A binder at this site has to cover the nonpolar side chains where a helix meets a β-strand, satisfy that strand's exposed backbone, and accommodate the charged residues around them. The target is a UPF0033 domain-containing protein from Chloroflexota, and the binder is a 125-residue nanobody. Every verdict on binding here, like every structure, comes from computation rather than measurement.

Target sequence: MDRRQSDRTYQLIGCPDFLSHRKGIPMALKQLDVRGEICPYPMMKTVQALKKLSPADQGLEVITDHAPALETIPTQAARLGYQATIEETGSPEWRITLTRS

Starting nanobody: DVQLVESGGGLVQPGGSLRLSCAASGRTSGIYTMGWFRQAPGKEREFVVAISRSGGTFDAVSLEGRFTISRDNAKNTVYLQINSLRPEDTAVYYCASLNLEFSSSGRPTGGSWYWGQGTLVTVSS

Co-folded model of the target and the binder:
């Protein structure tokens, strides 16, 4: 496992996964926490993380509190072959789930 | 909900051009980005080009600028101009719309891509 230096994550591709202590589904999605980041960093970090996924990874879950990311991340992910869904998880906080199309 | 209807597909010669249209109707106020994807026989659907709510455009670099998106602001319609057509451009072309959902206070609460039915483009001599 190659850990990259990121703002707040230290797992396989990104932040330490504090949500994993609550163990649940989804399985097989890597997680990226970019809360506290503003343009262009949520999108840039997401693109970098998507490019590092192995063929076995089903996709990426991105946590953001930056509303403009709700357009930029799905659009850039689509260029890399990923579909997106967005769920509100706080105010302001969203989960963007990116899966291979 | 939003409905997307593509038109303009057909048979064209290599080197030719074609313009596809996609009209959005229904709940169009949530549309942020519209774009085009394509799926060739036996291949996965791939991104072609998109235009954001603000007018910025994004394209797949591998398509060498042969694909141009434009928007008619008055009609909720986007167009795909395809130039210098090649046999490998043969595919079903799908219009897509990234739609956001909002609470009564205007806060985004969700969103996803919505898809049209597709229009077939065949490039053959």
């Amino acid at each position: 496992m190659d850990r990259r230096q990121s703002d707040r994550t230290y797992q396989l591709i990104g932040c330490p996964d504090f949500l994993s202590h609550r163990k649940g589904i989804p399985m097989a999605l890597k997680q990226l926490d970019v809360r506290g980041e503003i343009c262009p960093y949520p999108m840039m970090k997401t693109v970098q993380a998507l490019k590092k996924l192995s063929p076995a990874d089903q996709g990426l879950e991105v946590i953001t509190d930056h509303a403009p990311a709700l357009e930029t991340i799905p659009t850039q992910a689509a260029r890399l072959g990923y579909q997106a869904t967005i769920e509100e998880t706080g105010s302001p906080e969203w989960r963007i789930t990116l899966t291979r199309s | 909900d939003v409905q997307l209807v593509e038109s303009g597909g057909g048979l064209v010669q290599p080197g030719g051009s074609l313009r596809l249209s996609c009209a959005a109707s229904g709940r169009t106020s949530g549309i942020y980005t519209m774009g085009w994807f394509r799926q060739a026989p036996g291949k996965e659907r791939e991104f072609v080009v998109a235009i954001s709510r603000s007018g910025g455009t994004f394209d797949a670099v591998s398509l060498e600028g042969r694909f141009t998106i434009s928007r008619d602001n008055a009609k909720n319609t986007v167009y795909l101009q395809i130039n210098s057509l090649r046999p490998e451009d043969t595919a079903v072309y799908y219009c897509a719309s990234l739609n956001l959902e909002f609470s009564s206070s205007g806060r985004p609460t969700g969103g996803s891509w919505y898809w049209g039915q597709g229009t077939l483009v065949t490039v053959s001599s």

Numbering runs sequentially along each chain, without an antibody scheme. In the starting model, binder Y32 and T33 meet E71 on the target helix, F58 lies against target T75, and framework residues F37 and F47 cover target A78. CDR3 runs alongside the target strand carrying I86 and E88. Each design is made from the parent sequence, meaning the best one so far, and compared with it.

The binder bearing R107->T, T109->A and G111->I is predicted to engage the target far less tightly than the parent sequence does. In the parent, R107 forms a salt bridge with target E88, while T109 and G111 pair backbone to backbone with target E88 and I86. The mutant cannot be placed reliably, so lost charge pairing and crowding at the strand are only inferences.

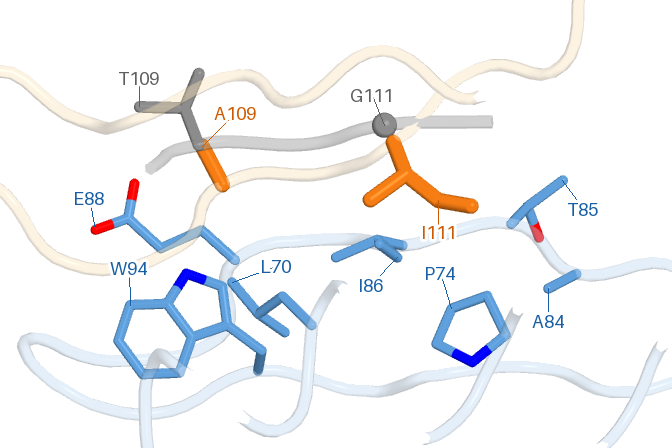
G111->I and T109->A on the parent's pose near target I86 and E88, with old side chains gray, new ones orange and target residues blue. In every panel, a dashed line is a polar contact in that particular model; the discussion ignores those that don't recur across predictions.

With Y32->F, R107->T and G110->E, the binder's modelled hold on the target loosens greatly. Y32 had rested against target E71, and G110 had grazed target I86. No dependable pose emerges, but removing the arginine that paired with target E88 while adding a carboxylate may suit this glutamate-rich surface poorly.

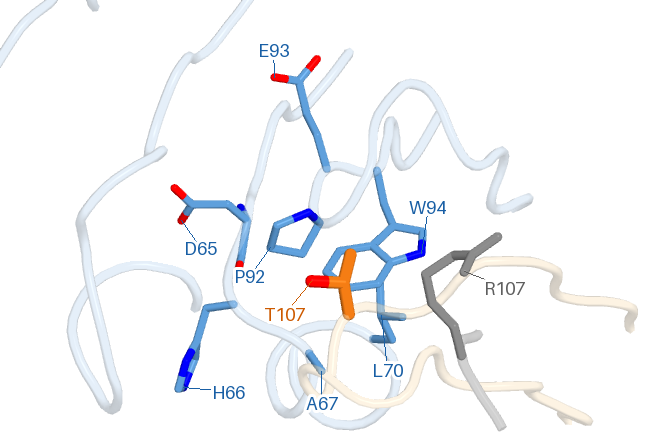
R107->T on the parent's pose, with target L70, P92 and W94.

Probably, S52->Y leaves the nanobody binding much less tightly, going by the prediction. The small CDR2 serine only just reaches target E71. The new contacts are uncertain, but there may be no room for an aromatic ring so near the helix.

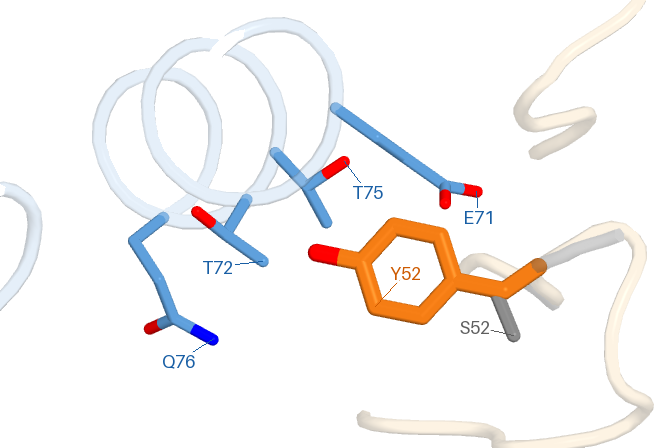
S52->Y on the parent's pose, beside target E71, T72 and T75.

Against the target, L98->F, F102->L and S103->D make for a better predicted binder. L98 lay against target E71 and P74, whereas F98 keeps P74 and reaches target A84 and I86, spanning helix and strand. Binder T33 moves its hydrogen bond from target E71 to T75, and W113 picks up target Q83. Positions 102 and 103 have no persistent contact before or after, so the larger ring filling nonpolar space is the likeliest explanation, though it is not tested alone. All three mutations enter the parent sequence.

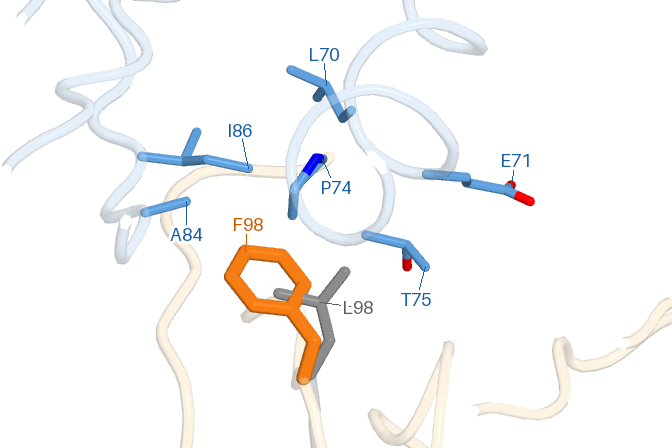
L98->F among target P74, A84 and I86.

The design bearing N99->V and G110->R is computed to engage the target more tightly than its parent, and both mutations are kept. Neither residue at 99 makes lasting contact, and R110 merely brushes target I86, as the glycine did. The contacts do not explain the gain, although positive charge near an acidic strand could help.

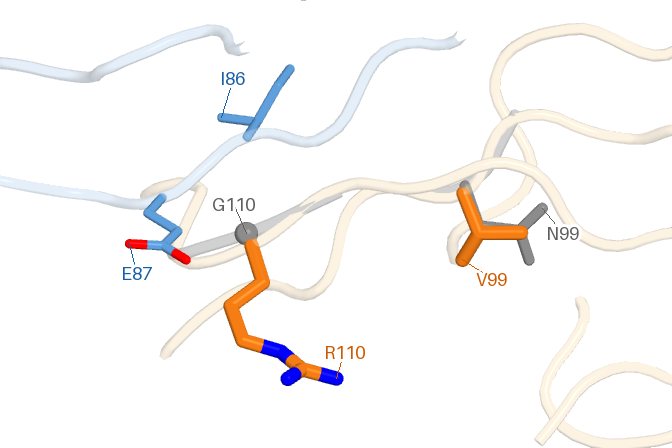
G110->R and N99->V, with target I86 and E87.

With Y32->R, the predicted hold tightens, and this mutation also joins the parent sequence. The arginine lies against target E71 as the tyrosine did, now bringing a positive charge near the carboxylate, though no salt bridge is seen. Next door, binder T33 gains backbone and side-chain hydrogen bonding to target E71 and packs against T75, while binder R107 loses its packing with target W94. Better seating of CDR1 on the helix seems to outweigh that loss.

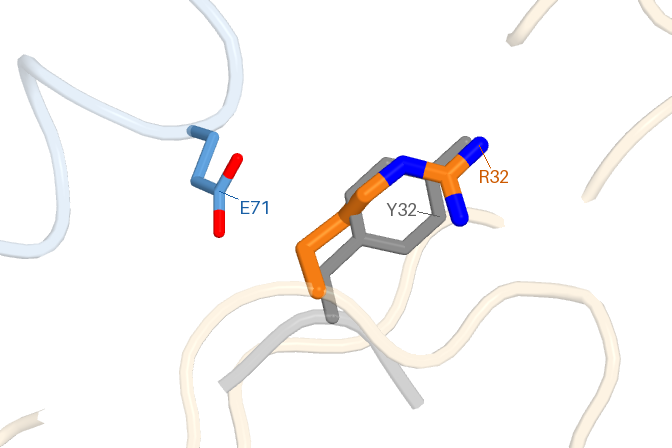
Y32->R beside target E71.

The combination F98->V, P108->Y and G111->M is expected to leave binding far weaker. In the parent, F98 spans helix and strand, G111 pairs with target I86, and P108 nestles against target L70 and W94, with a backbone hydrogen bond to the latter. The mutant has no trustworthy pose, and any of these changes could spoil that close fit.

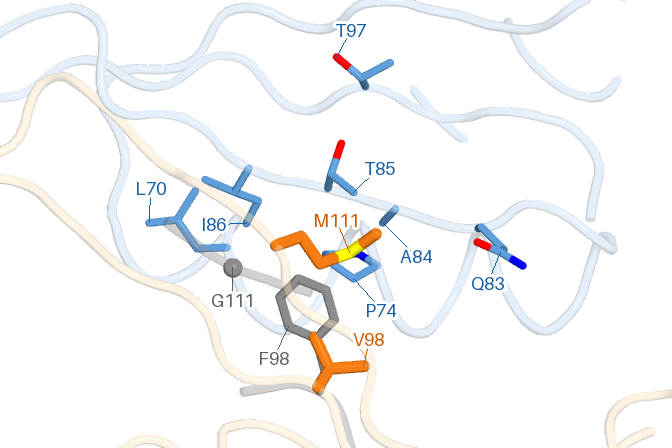
G111->M and F98->V on the parent's pose, near target P74, A84 and I86.

R53->L, F98->Y and R110->L make for a much worse binder in the model, with no clear placement. R53 had a backbone hydrogen bond to target E71, and R110 skimmed target I86. Losing two positive charges could matter, as could pushing a hydroxyl into the nonpolar patch under F98.

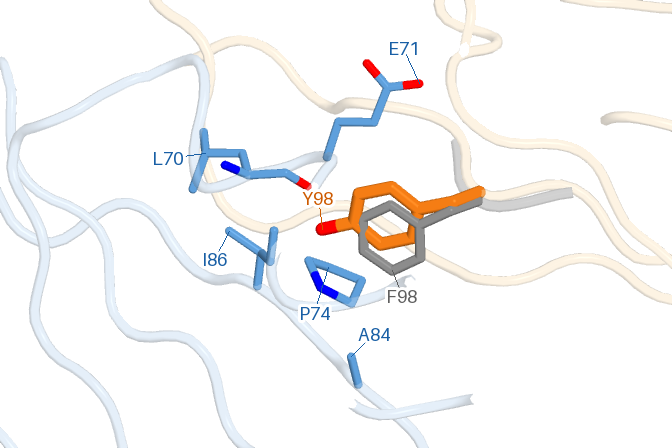
F98->Y on the parent's pose, among target P74, A84 and I86.

The binder bearing G111->N alone is predicted to engage the target far less tightly than the parent sequence. Although its new contacts are unresolved, this design isolates the glycine that pairs with the backbone of target I86. Asparagine has the same main-chain donor and acceptor, so I suspect the pairing needs glycine's small size or its unusual backbone angles.

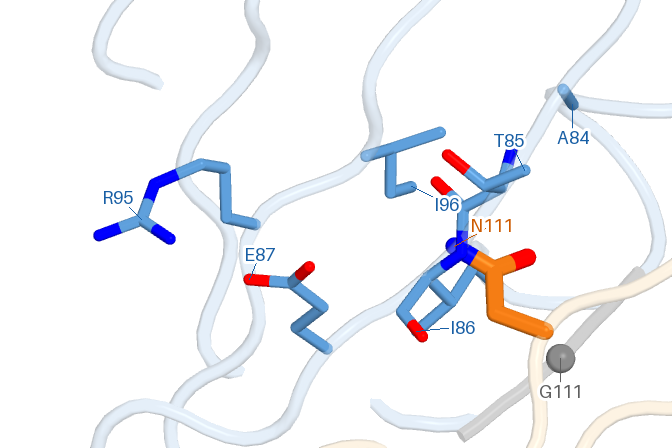
G111->N on the parent's pose, alongside target T85, I86 and E87.

With D59->E, the computed hold is essentially unchanged, and the parent keeps D59. Both residues make a backbone hydrogen bond with target R79, an interaction that plausibly cares little about an extra side-chain methylene.

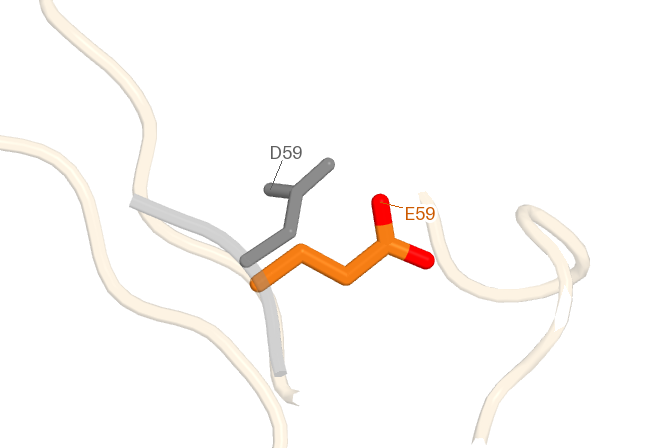
D59->E, with no target residue near enough to be drawn.

F98->Q with L100->F probably leaves the nanobody binding far less tightly, and the prediction settles on no pose. The parent's F98 covers target P74, A84 and I86, and L100 leans on target L70. A polar amide may be a poor substitute for the first, and a rigid ring too bulky for the second.

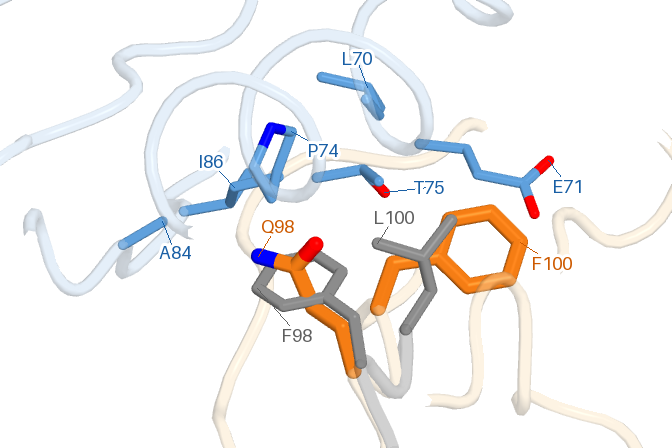
F98->Q and L100->F on the parent's pose, near target L70, P74 and I86.

Against this target, F58->D and R110->W make for a far poorer predicted binder. F58 had covered target T75 and Q76, which a short carboxylate is unlikely to do, and tryptophan replaces a charge with a large ring near target I86. Both make the binder more negative, but their effects cannot be separated and the bound geometry is uncertain.

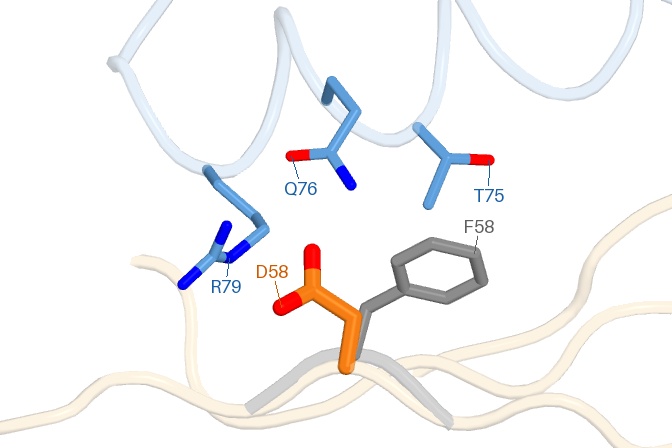
F58->D on the parent's pose, facing target T75, Q76 and R79.

The design carrying R32->Y, F98->Y and T109->V is modelled as engaging much less tightly than its parent, with no reliable contacts to inspect. It undoes the favorable mutation beside target E71, adds a hydroxyl to the ring at 98, and removes one from the residue paired with target E88. The reversal likely contributes, but need not explain the whole drop.

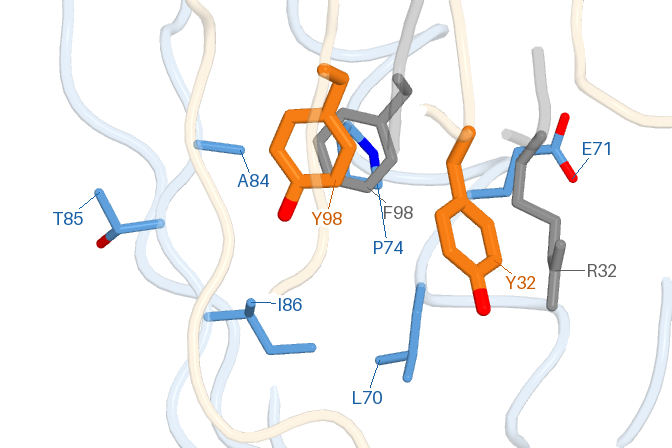
F98->Y and R32->Y, with target E71, P74 and I86.

With R32->Y, F98->Y and R107->H, the expected hold loosens sharply. In the current parent, R107 hydrogen bonds to target S91, which a shorter histidine might not reach. The pose is again undetermined, and the two mutations shared with the previous design are natural suspects.

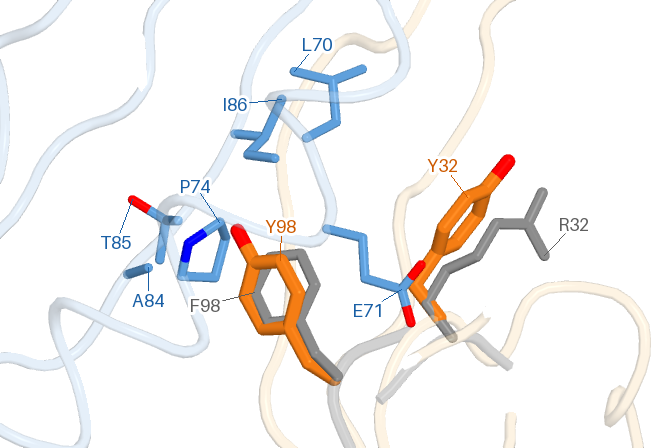
F98->Y and R32->Y on the parent's pose, near target E71, P74 and A84.

Together, S52->T, F58->A and T109->S are predicted to leave binding much weaker, with no convincing complex. The changes at 52, near target E71, and 109, opposite target E88, are chemically mild. Stripping the ring off target T75 and Q76 looks more damaging, though this design cannot prove it.

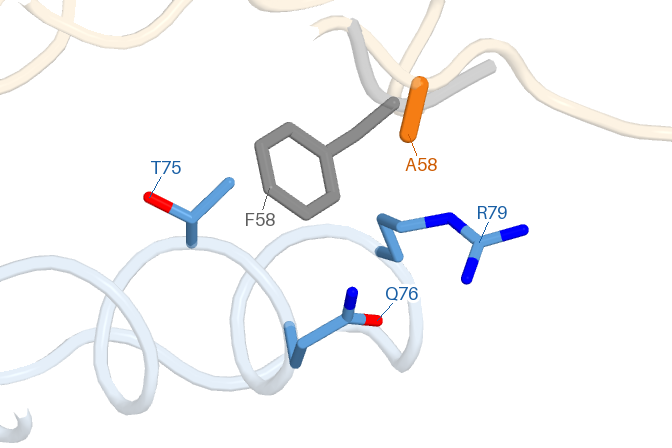
F58->A on the parent's pose, by target T75, Q76 and R79.

D59->E plus S112->T makes for a practically unchanged binder in the calculation, and neither is carried forward. E59 retains the backbone hydrogen bond to target R79, and T112 sits at the fringe of target A84 and T85 as the serine does. There appears to be room for an added methyl group.

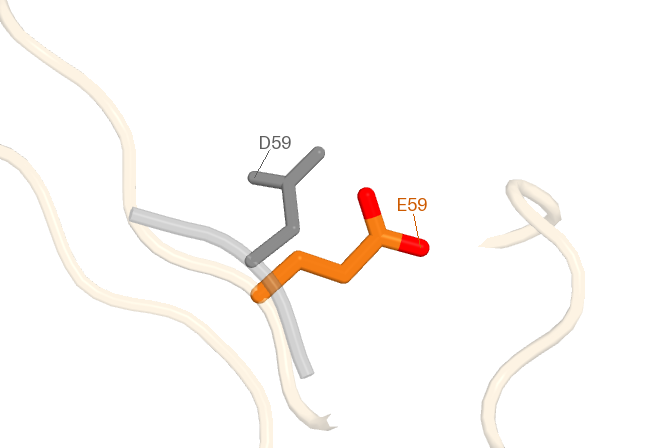
D59->E in close-up, with no target residue within drawing range.

The binder bearing S52->T and G111->L is computed to engage far less tightly than the parent sequence and cannot be positioned with confidence. S52 had only glancing contact with target E71, whereas G111 paired with target I86. Leucine obstructing that pairing would fit the asparagine result, although T52 may contribute.

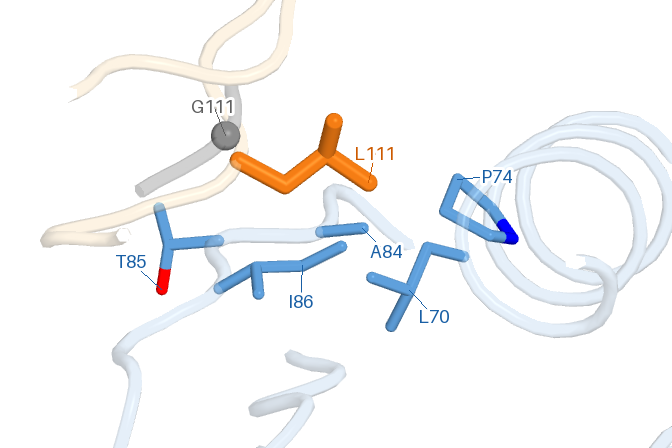
G111->L on the parent's pose, next to target A84, T85 and I86.

With F58->I and F98->D, the predicted hold loosens drastically. The design gives up the ring on target T75 and Q76 along with the one on target P74, A84 and I86. No firm pose shows what replaces them, but burying a carboxylate in that nonpolar patch should be costly.

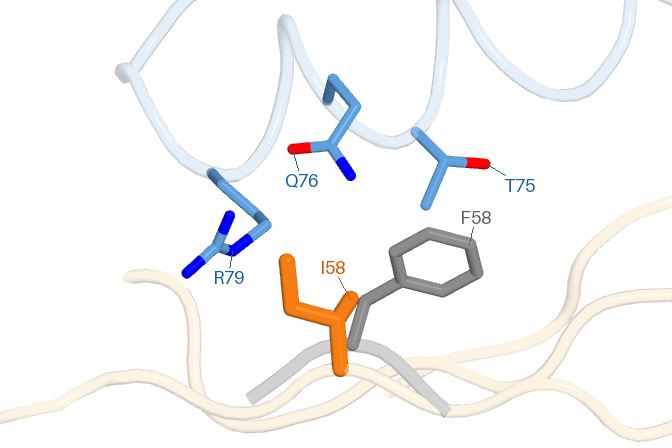
F58->I on the parent's pose, opposite target T75, Q76 and R79.

The best design overall carries Y32->R, L98->F, N99->V, F102->L, S103->D and G110->R. It is predicted to bind far better than the starting nanobody, with a confidently modelled interface.

Final sequence: DVQLVESGGGLVQPGGSLRLSCAASGRTSGIRTMGWFRQAPGKEREFVVAISRSGGTFDAVSLEGRFTISRDNAKNTVYLQINSLRPEDTAVYYCASFVLELDSSGRPTRGSWYWGQGTLVTVSS

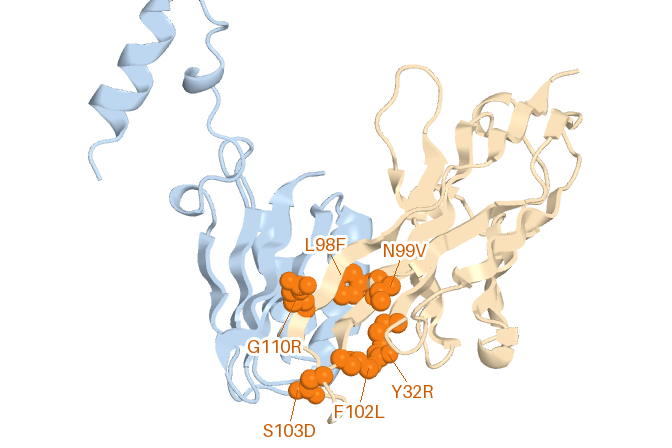
The final complex, with the target pale blue, the binder pale orange and side chains that differ from the start as orange spheres.

The predictions favor a binder that grips helix and strand together. On the helix, that means arginine at 32 and a hydrogen-bonding threonine at 33 by target E71, with phenylalanines at 37, 47 and 58 along the stretch from target T75 to R79. Between helix and strand, they favor phenylalanine at 98, with nonpolar L100 and P108 covering target L70. Along the strand, binder T109 and G111 supply the backbone pairing. Conservative changes at 59 and 112 are tolerated.

The clearest things to avoid are a large ring at 52 and replacing the glycine at 111. Designs that lose F58, put a small or polar residue or tyrosine at 98, or remove the arginines at 53, 107 or 110 also fare badly in the predictions, though always alongside other mutations, so those warnings are less certain.